# Shaping a minibinder against a Paenibacillaceae acetyltransferase

A tyrosine sits on a strand near the C-terminus of this Paenibacillaceae acetyltransferase, among proline-rich loops and a scattering of charged residues. An 83-residue helical minibinder is designed against this patch. All structures and binding effects here are model predictions, and experiments might show something different.

Target: MNPLIIIGAGGQGREVAQCVQDINRIQDTWKLIGYVDDNEDIHGMKLNDIPVLGSLKWLTKEAIRDVYVVCAIGSSFVRRSTLDRIERTGLAPRYATIIHPTSVIAEDADISEGAIVCAHTIVSTNVKLDKHVIINYGASIGHDSTLRTCVTILPGARISGHVLLESGCDIGSNAVVIPMNTIGENTIVGAGAVVTRSLPPFCTAVGVPAKPIKYHNIIHNSR

Starting binder: DELMEFLDSLSDEELERVKERNGRPPDLSEIARYAKAHLDVIRENGGDDPEDIENLRQFLYVNFGGDEDIVDRLMDFLKKELR

A model of the two together, with the target as the first chain:
Amino acid sequence: MNPLIIIGAGGQGREVAQCVQDINRIQDTWKLIGYVDDNEDIHGMKLNDIPVLGSLKWLTKEAIRDVYVVCAIGSSFVRRSTLDRIERTGLAPRYATIIHPTSVIAEDADISEGAIVCAHTIVSTNVKLDKHVIINYGASIGHDSTLRTCVTILPGARISGHVLLESGCDIGSNAVVIPMNTIGENTIVGAGAVVTRSLPPFCTAVGVPAKPIKYHNIIHNSR
Amino acid sequence: DELMEFLDSLSDEELERVKERNGRPPDLSEIARYAKAHLDVIRENGGDDPEDIENLRQFLYVNFGGDEDIVDRLMDFLKKELR
């Protein structure tokens, strides 16, 4: 079995730990060593029998070789920032790809390292998932769609065919993106929204049809 | 290119006003990159939707500290690029 450390001990991290157990019930694949999380209040605790080993700094000091890591932080911005911190240390960890056994994935789908594909998901033909994408429970990704780095698809969201999600997008629970649309970098789509037209970067869009209601300063979000 | 030349032509006084209002100087190269991304979205949506044009204006407004004069001049330049 391959040693694995989960970065992030929040809800997403505990869901990934459960996903790892579900994978192992089919075939022994991962030896889950523990979590790392910067919240010092939980260091040394066990979350459902899985220890919180220390902070992200603990991970880099241990210089662990032949260990896989996966970043299980639901926020695209925080996940991106956390990964950048790891890369700045010069630590070159091996990033795990975590795919739940109940997901239905087309044979020709291209799924990059660090991706998390949760239970009851569909990844259709000619889909590309770039590094560190998270696809949460019950979501579907339509044919010929591309999800760039650190995109997060929240539970039940429906991404149609020929959709481009630029890096760092967050697509809210049960949102719908209609075919042939692009969602710009770091844009947040609200839960239940229906995206009927391409959306610009650095905004929050909500409603049916989805409309930007808030614009983000790139200095606050561009790292 | 032409957008960066326009942005580089902004005066030191203009940039200082933005810095005072936003707490830091504007990152002109990044603003240019994302303004171009806005233009791409506008074109994908048909090129003349008033709401898309307003979204671009609001993006510039936030990133230039609410300076209407800078934003107006940039919008005039960028609208010509859509044609």

Binder helix 3 runs along the target's R197 to F202, while helix 4 faces K211 and Y215 to I218. Each variant is made from the best design so far and compared with it.

## 1. N45H

The N45H variant is predicted to bind far more strongly than the starting design. Histidine on helix 3 keeps asparagine's packing on target R197 and its hydrogen bond to the S198 backbone, but drops a backbone bond to R197. Elsewhere, binder N55 gains contact with P212, while V41 and E44 lose some contacts. The flat ring may suit arginine's side chain, though the contacts hardly explain so large a gain. N45H is kept.

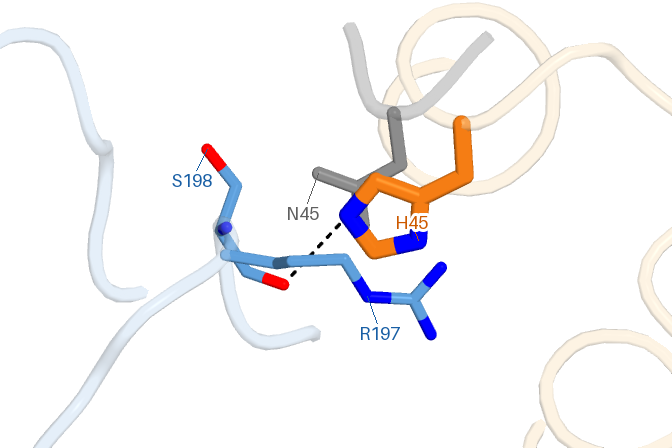
N45H beside target R197 and S198, with the old side chain gray, the new one orange and target residues blue. Each close-up shows one of several predicted models, with close polar atoms joined by dashes; the text counts only contacts that most of the models share.

## 2. Q58I

Q58I is a large predicted regression from the best design so far. Both side chains pack on target Y215 from helix 4, so the contacts leave this unexplained. Isoleucine branches close to the backbone and may fit less well than a long, flexible, polar side chain.

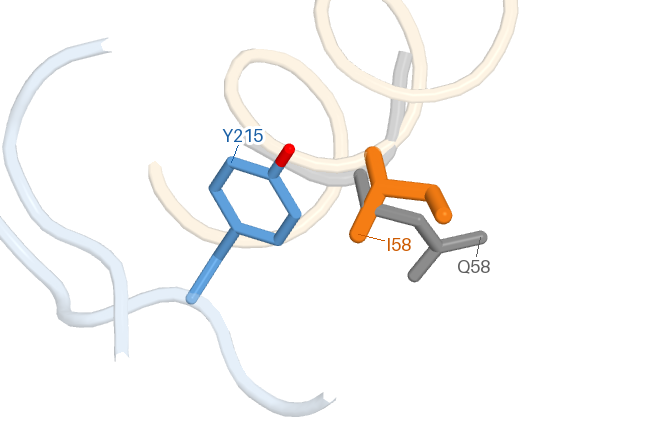
Q58I with target Y215.

## 3. E51W

According to the model, E51W likely diminishes binding sharply. The glutamate on helix 4 forms a salt bridge with target K211, whereas tryptophan only rests against that lysine. Extra surface seems a poor substitute for complementary charge.

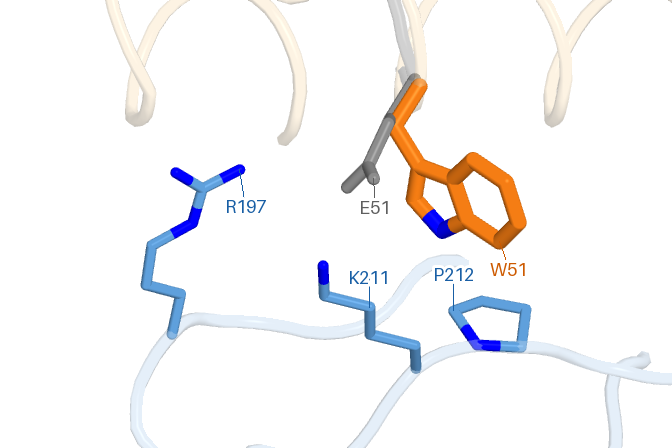
E51W with target R197, K211 and P212.

## 4. Y34D

For the Y34D variant, predicted binding deteriorates greatly. The helix 3 tyrosine hydrogen-bonds to target E185 and packs against it, P201, F202 and I218. With aspartate, the model cannot place the binder reliably. A negative charge between a glutamate and nonpolar side chains is a plausible cause.

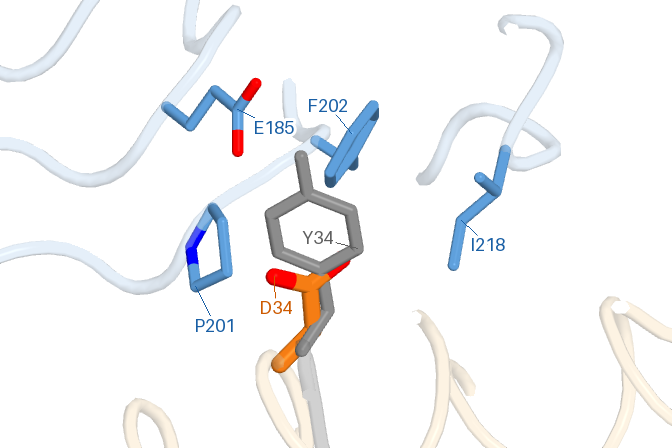
Y34D with target E185, P201, F202 and I218.

## 5. F59T

When F59T is introduced, the modelled complex is much weaker. Phenylalanine reaches from helix 4 to target F202 and I218, but threonine only grazes Y215. Binder R24, V41 and H45 lose contacts too, suggesting that the large hydrophobic ring helps seat the whole interface.

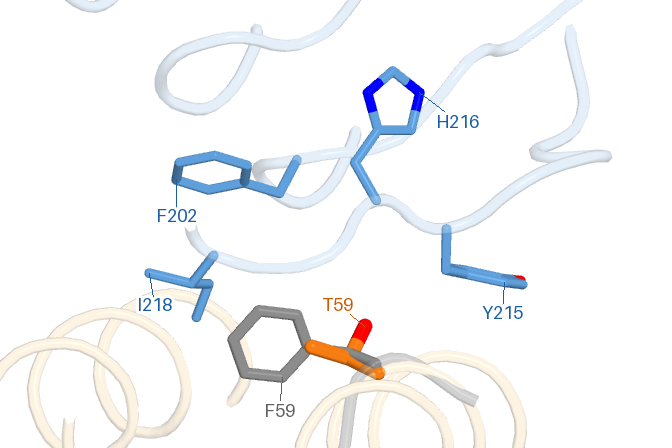
F59T with target F202, Y215, H216 and I218.

## 6. V62M

The V62M variant is expected to bind far less strongly than the best design so far. Methionine retains this helix 4 position's backbone hydrogen bond to target N217, but loses valine's packing on Y215 and N217. A compact side chain apparently fits here better than a long one.

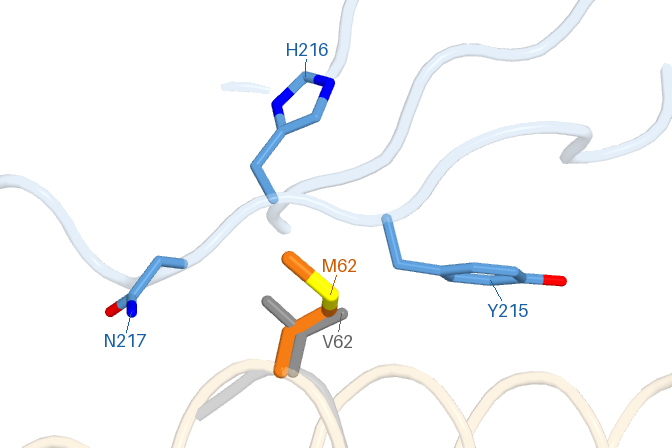
V62M with target Y215, H216 and N217.

## 7. A37W and V62W

Together, A37W and V62W mark a steep step back in predicted binding. Binder A37 lies against target P201, and V62 against Y215 and N217. With tryptophans at both, no convincing bound arrangement emerges. Crowding is a reasonable guess, but neither change can be blamed individually.

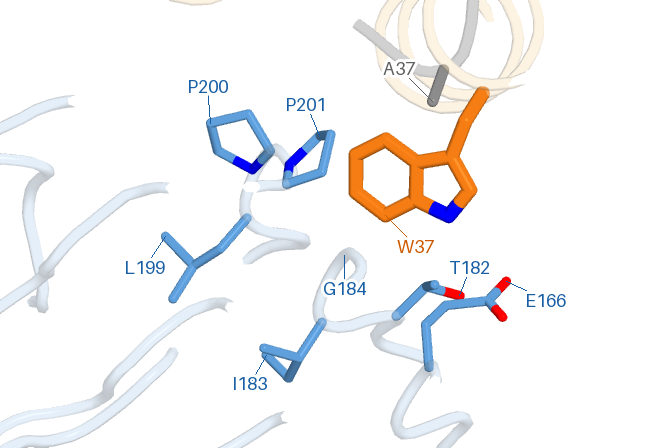
A37W with nearby target residues, including L199, P200 and P201.

## 8. H38Y and L39M

The model suggests that H38Y with L39M enhances binding. Tyrosine preserves histidine's packing on target P200 and P201 and adds a hydrogen bond to the P201 backbone. Neither leucine nor methionine at neighboring position 39 on helix 3 touches the target steadily. Binder H45 and V62 lose hydrogen bonds.

Aromatic rings stack well on proline, which makes tyrosine an appealing explanation, but the pair is not separated. Both changes carry forward.

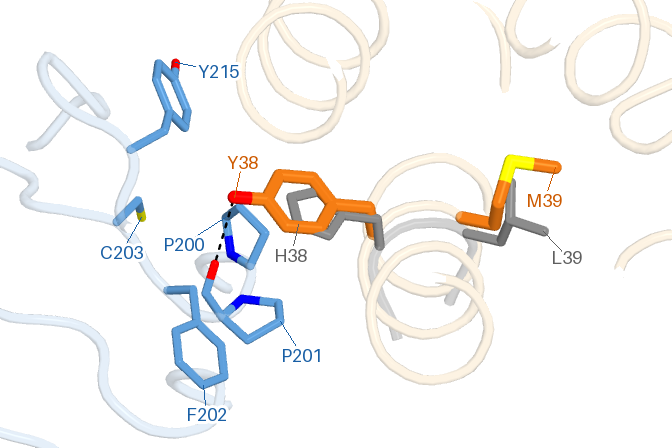
H38Y and L39M with target P200, P201, F202, C203 and Y215.

## 9. N63Q

For the N63Q variant, binding probably improves in the model. Like asparagine, this helix 4 glutamine hydrogen-bonds to the backbone of target H216 and I218 and packs on I218, though it gives up packing on N217. Binder H45 regains its bond to S198. The longer reach may let the amide hold on while the binder settles more comfortably. N63Q stays.

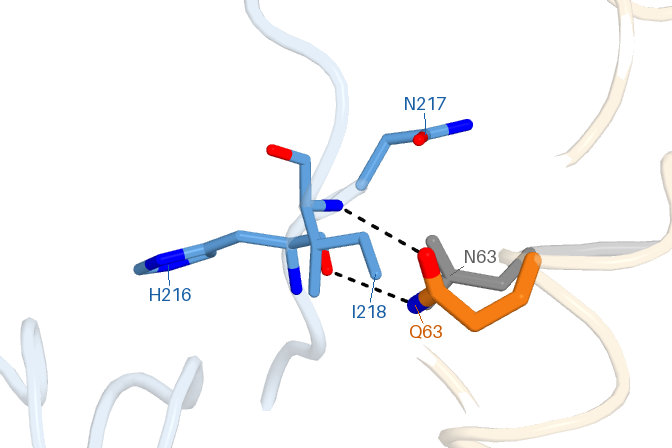
N63Q with target H216, N217 and I218.

## 10. Y38A

With Y38A, the predicted complex is far weaker. Tyrosine here covers target P200, P201 and Y215 and bonds to the P201 backbone, while alanine merely brushes the prolines. Binder V41 picks up S198 and L199, which apparently cannot make up for the missing ring and hydroxyl.

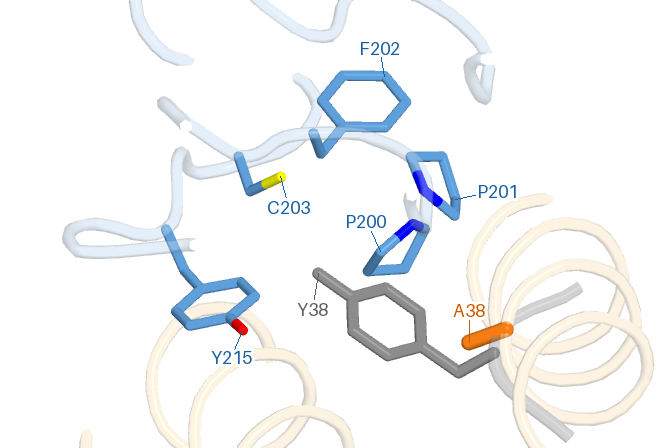
Y38A with target P200, P201, F202, C203 and Y215.

## 11. N22Q and Y34A

The variant combining N22Q and Y34A is predicted to bind more strongly than the best design so far. On helix 2, asparagine scarcely reaches target N217. Glutamine hydrogen-bonds to it, packs on I219 and makes a backbone bond to H220. Alanine at 34 keeps only tyrosine's contact with F202. Meanwhile, binder R24 gains a bond to the I219 backbone, and E30 meets I218.

Neither change earns the credit alone, but tyrosine is dispensable in this setting, which fits the idea that aspartate's charge was the earlier problem. Both are kept.

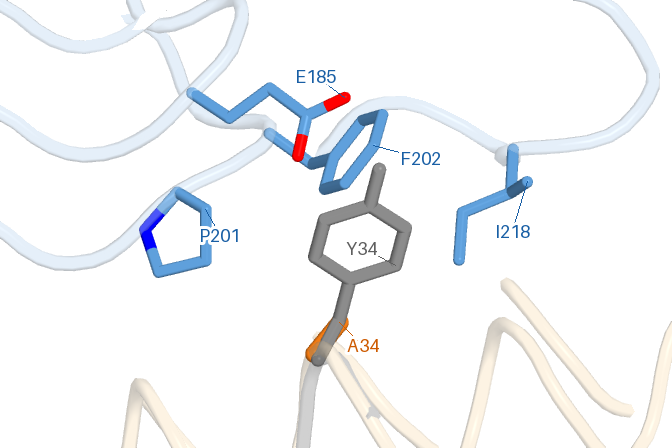
Y34A with target E185, P201, F202 and I218.

## 12. A37V and Q63K

A37V with Q63K is a major computed setback. Valine still touches target P201, as alanine does. Lysine packs on N217 but loses glutamine's packing on I218 and its bonds to the H216 and I218 backbone. Binder Q22 and R24 also lose contacts with the target's tail, although E30 gains F202. Lysine cannot both donate and accept hydrogen bonds as an amide does, which may matter, but valine's extra bulk could contribute too.

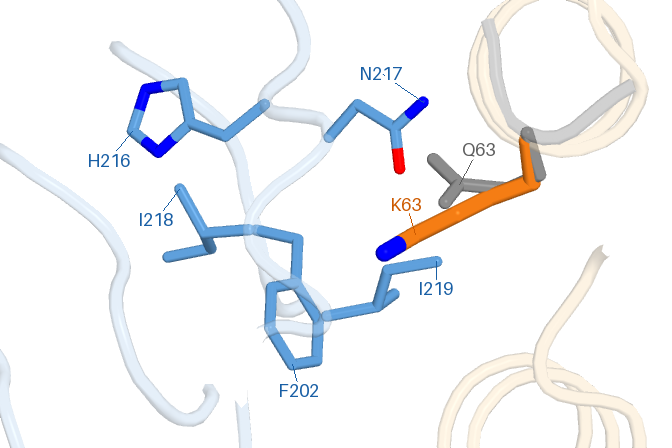
Q63K with target F202 and H216 through I219.

## 13. E44F and Q63L

By the model's account, E44F with Q63L likely cuts binding severely. E44 on helix 3 hydrogen-bonds to target S198, and Q63 to the H216 and I218 backbone. Neither replacement side chain can make such bonds, and the binder's position becomes uncertain. Either loss, or both, could be responsible.

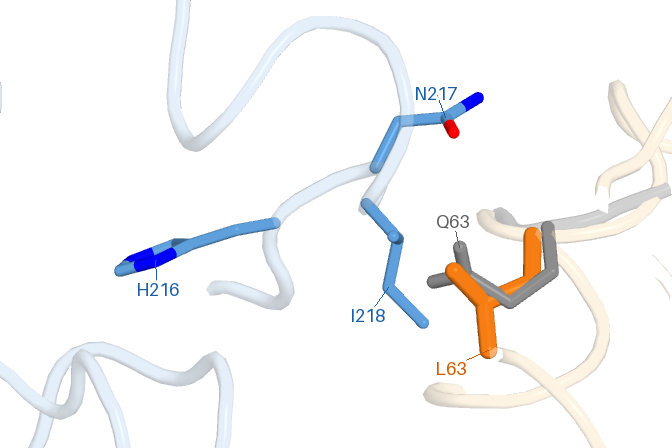
Q63L with target H216, N217 and I218, the variant laid onto the earlier design's pose.

## 14. Y38Q

For the Y38Q variant, predicted binding declines. Glutamine still packs on target P200 but loses tyrosine's packing and hydrogen bond at P201, while binder V41 gains L199. As with alanine, the result suggests that the proline pair prefers a broad ring.

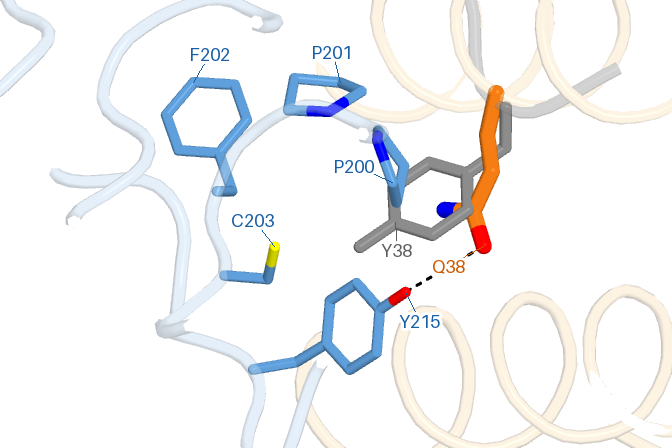
Y38Q with target P200, P201, F202, C203 and Y215.

## 15. Q58R

When Q58R is introduced, the modelled complex is about as tight as before. Arginine packs on target Y215 just as glutamine does. Unlike isoleucine, both are long, flexible and polar-tipped, which may be what this spot needs. Q58 remains.

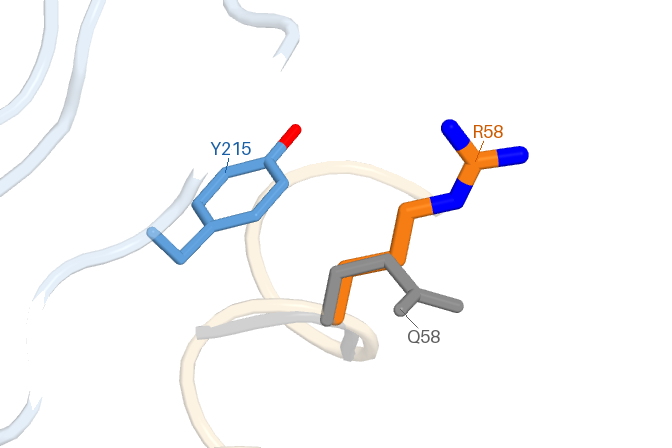
Q58R with target Y215.

## 16. V41A

The V41A variant is expected to bind less strongly than the best design so far. Valine on helix 3 packs on target P200, while alanine makes no lasting contact, probably because it is too short. Binder Q22 also loses its backbone bond to H220.

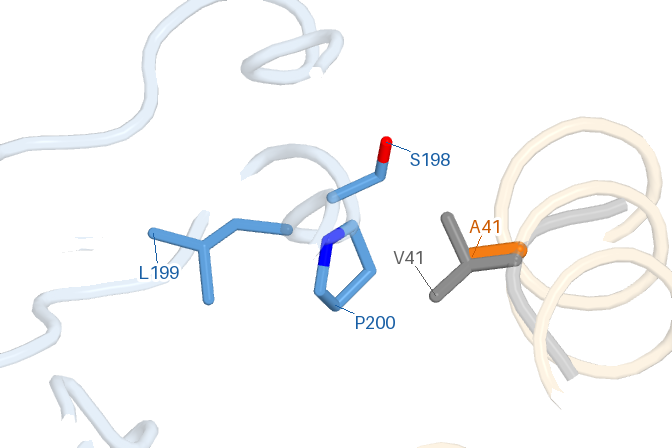
V41A with target S198, L199 and P200.

## What this target wants

The best design is variant 11, carrying N22Q, Y34A, H38Y, L39M, N45H and N63Q. Its interface is confidently modelled, and its predicted binding is far better than the starting design's.

Final binder: DELMEFLDSLSDEELERVKERQGRPPDLSEIARAAKAYMDVIREHGGDDPEDIENLRQFLYVQFGGDEDIVDRLMDFLKKELR

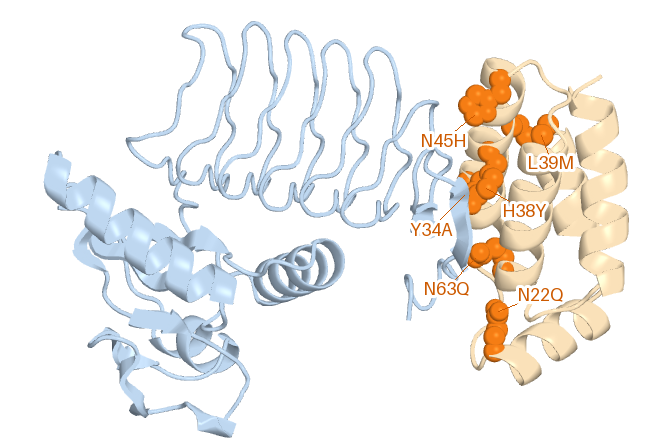
The final complex, with the target pale blue, the binder pale orange and side chains that differ from the start as orange spheres.

The predictions favor close nonpolar packing at the center: binder Y38 and V41 on the target's prolines, F59 on F202 and I218, and a compact V62 by Y215 and N217. Position 58 accepts glutamine or arginine against Y215.

Around that center, they favor histidine at 45 against target R197, glutamate at 51 opposite K211, and glutamine at 63 bonding to the H216 and I218 backbone. Q22 reaching the target's tail is favored together with A34. Salt bridges from binder D49 and D52 to R197, and from R33 to E185, are present but untested.

The predictions argue against shrinking binder positions 38, 41 or 59, and against aspartate at 34, tryptophan at 51, isoleucine at 58 and methionine at 62. On the weaker evidence of paired changes, they also discourage enlarging A37 or giving up the hydrogen-bonding groups of E44 and Q63.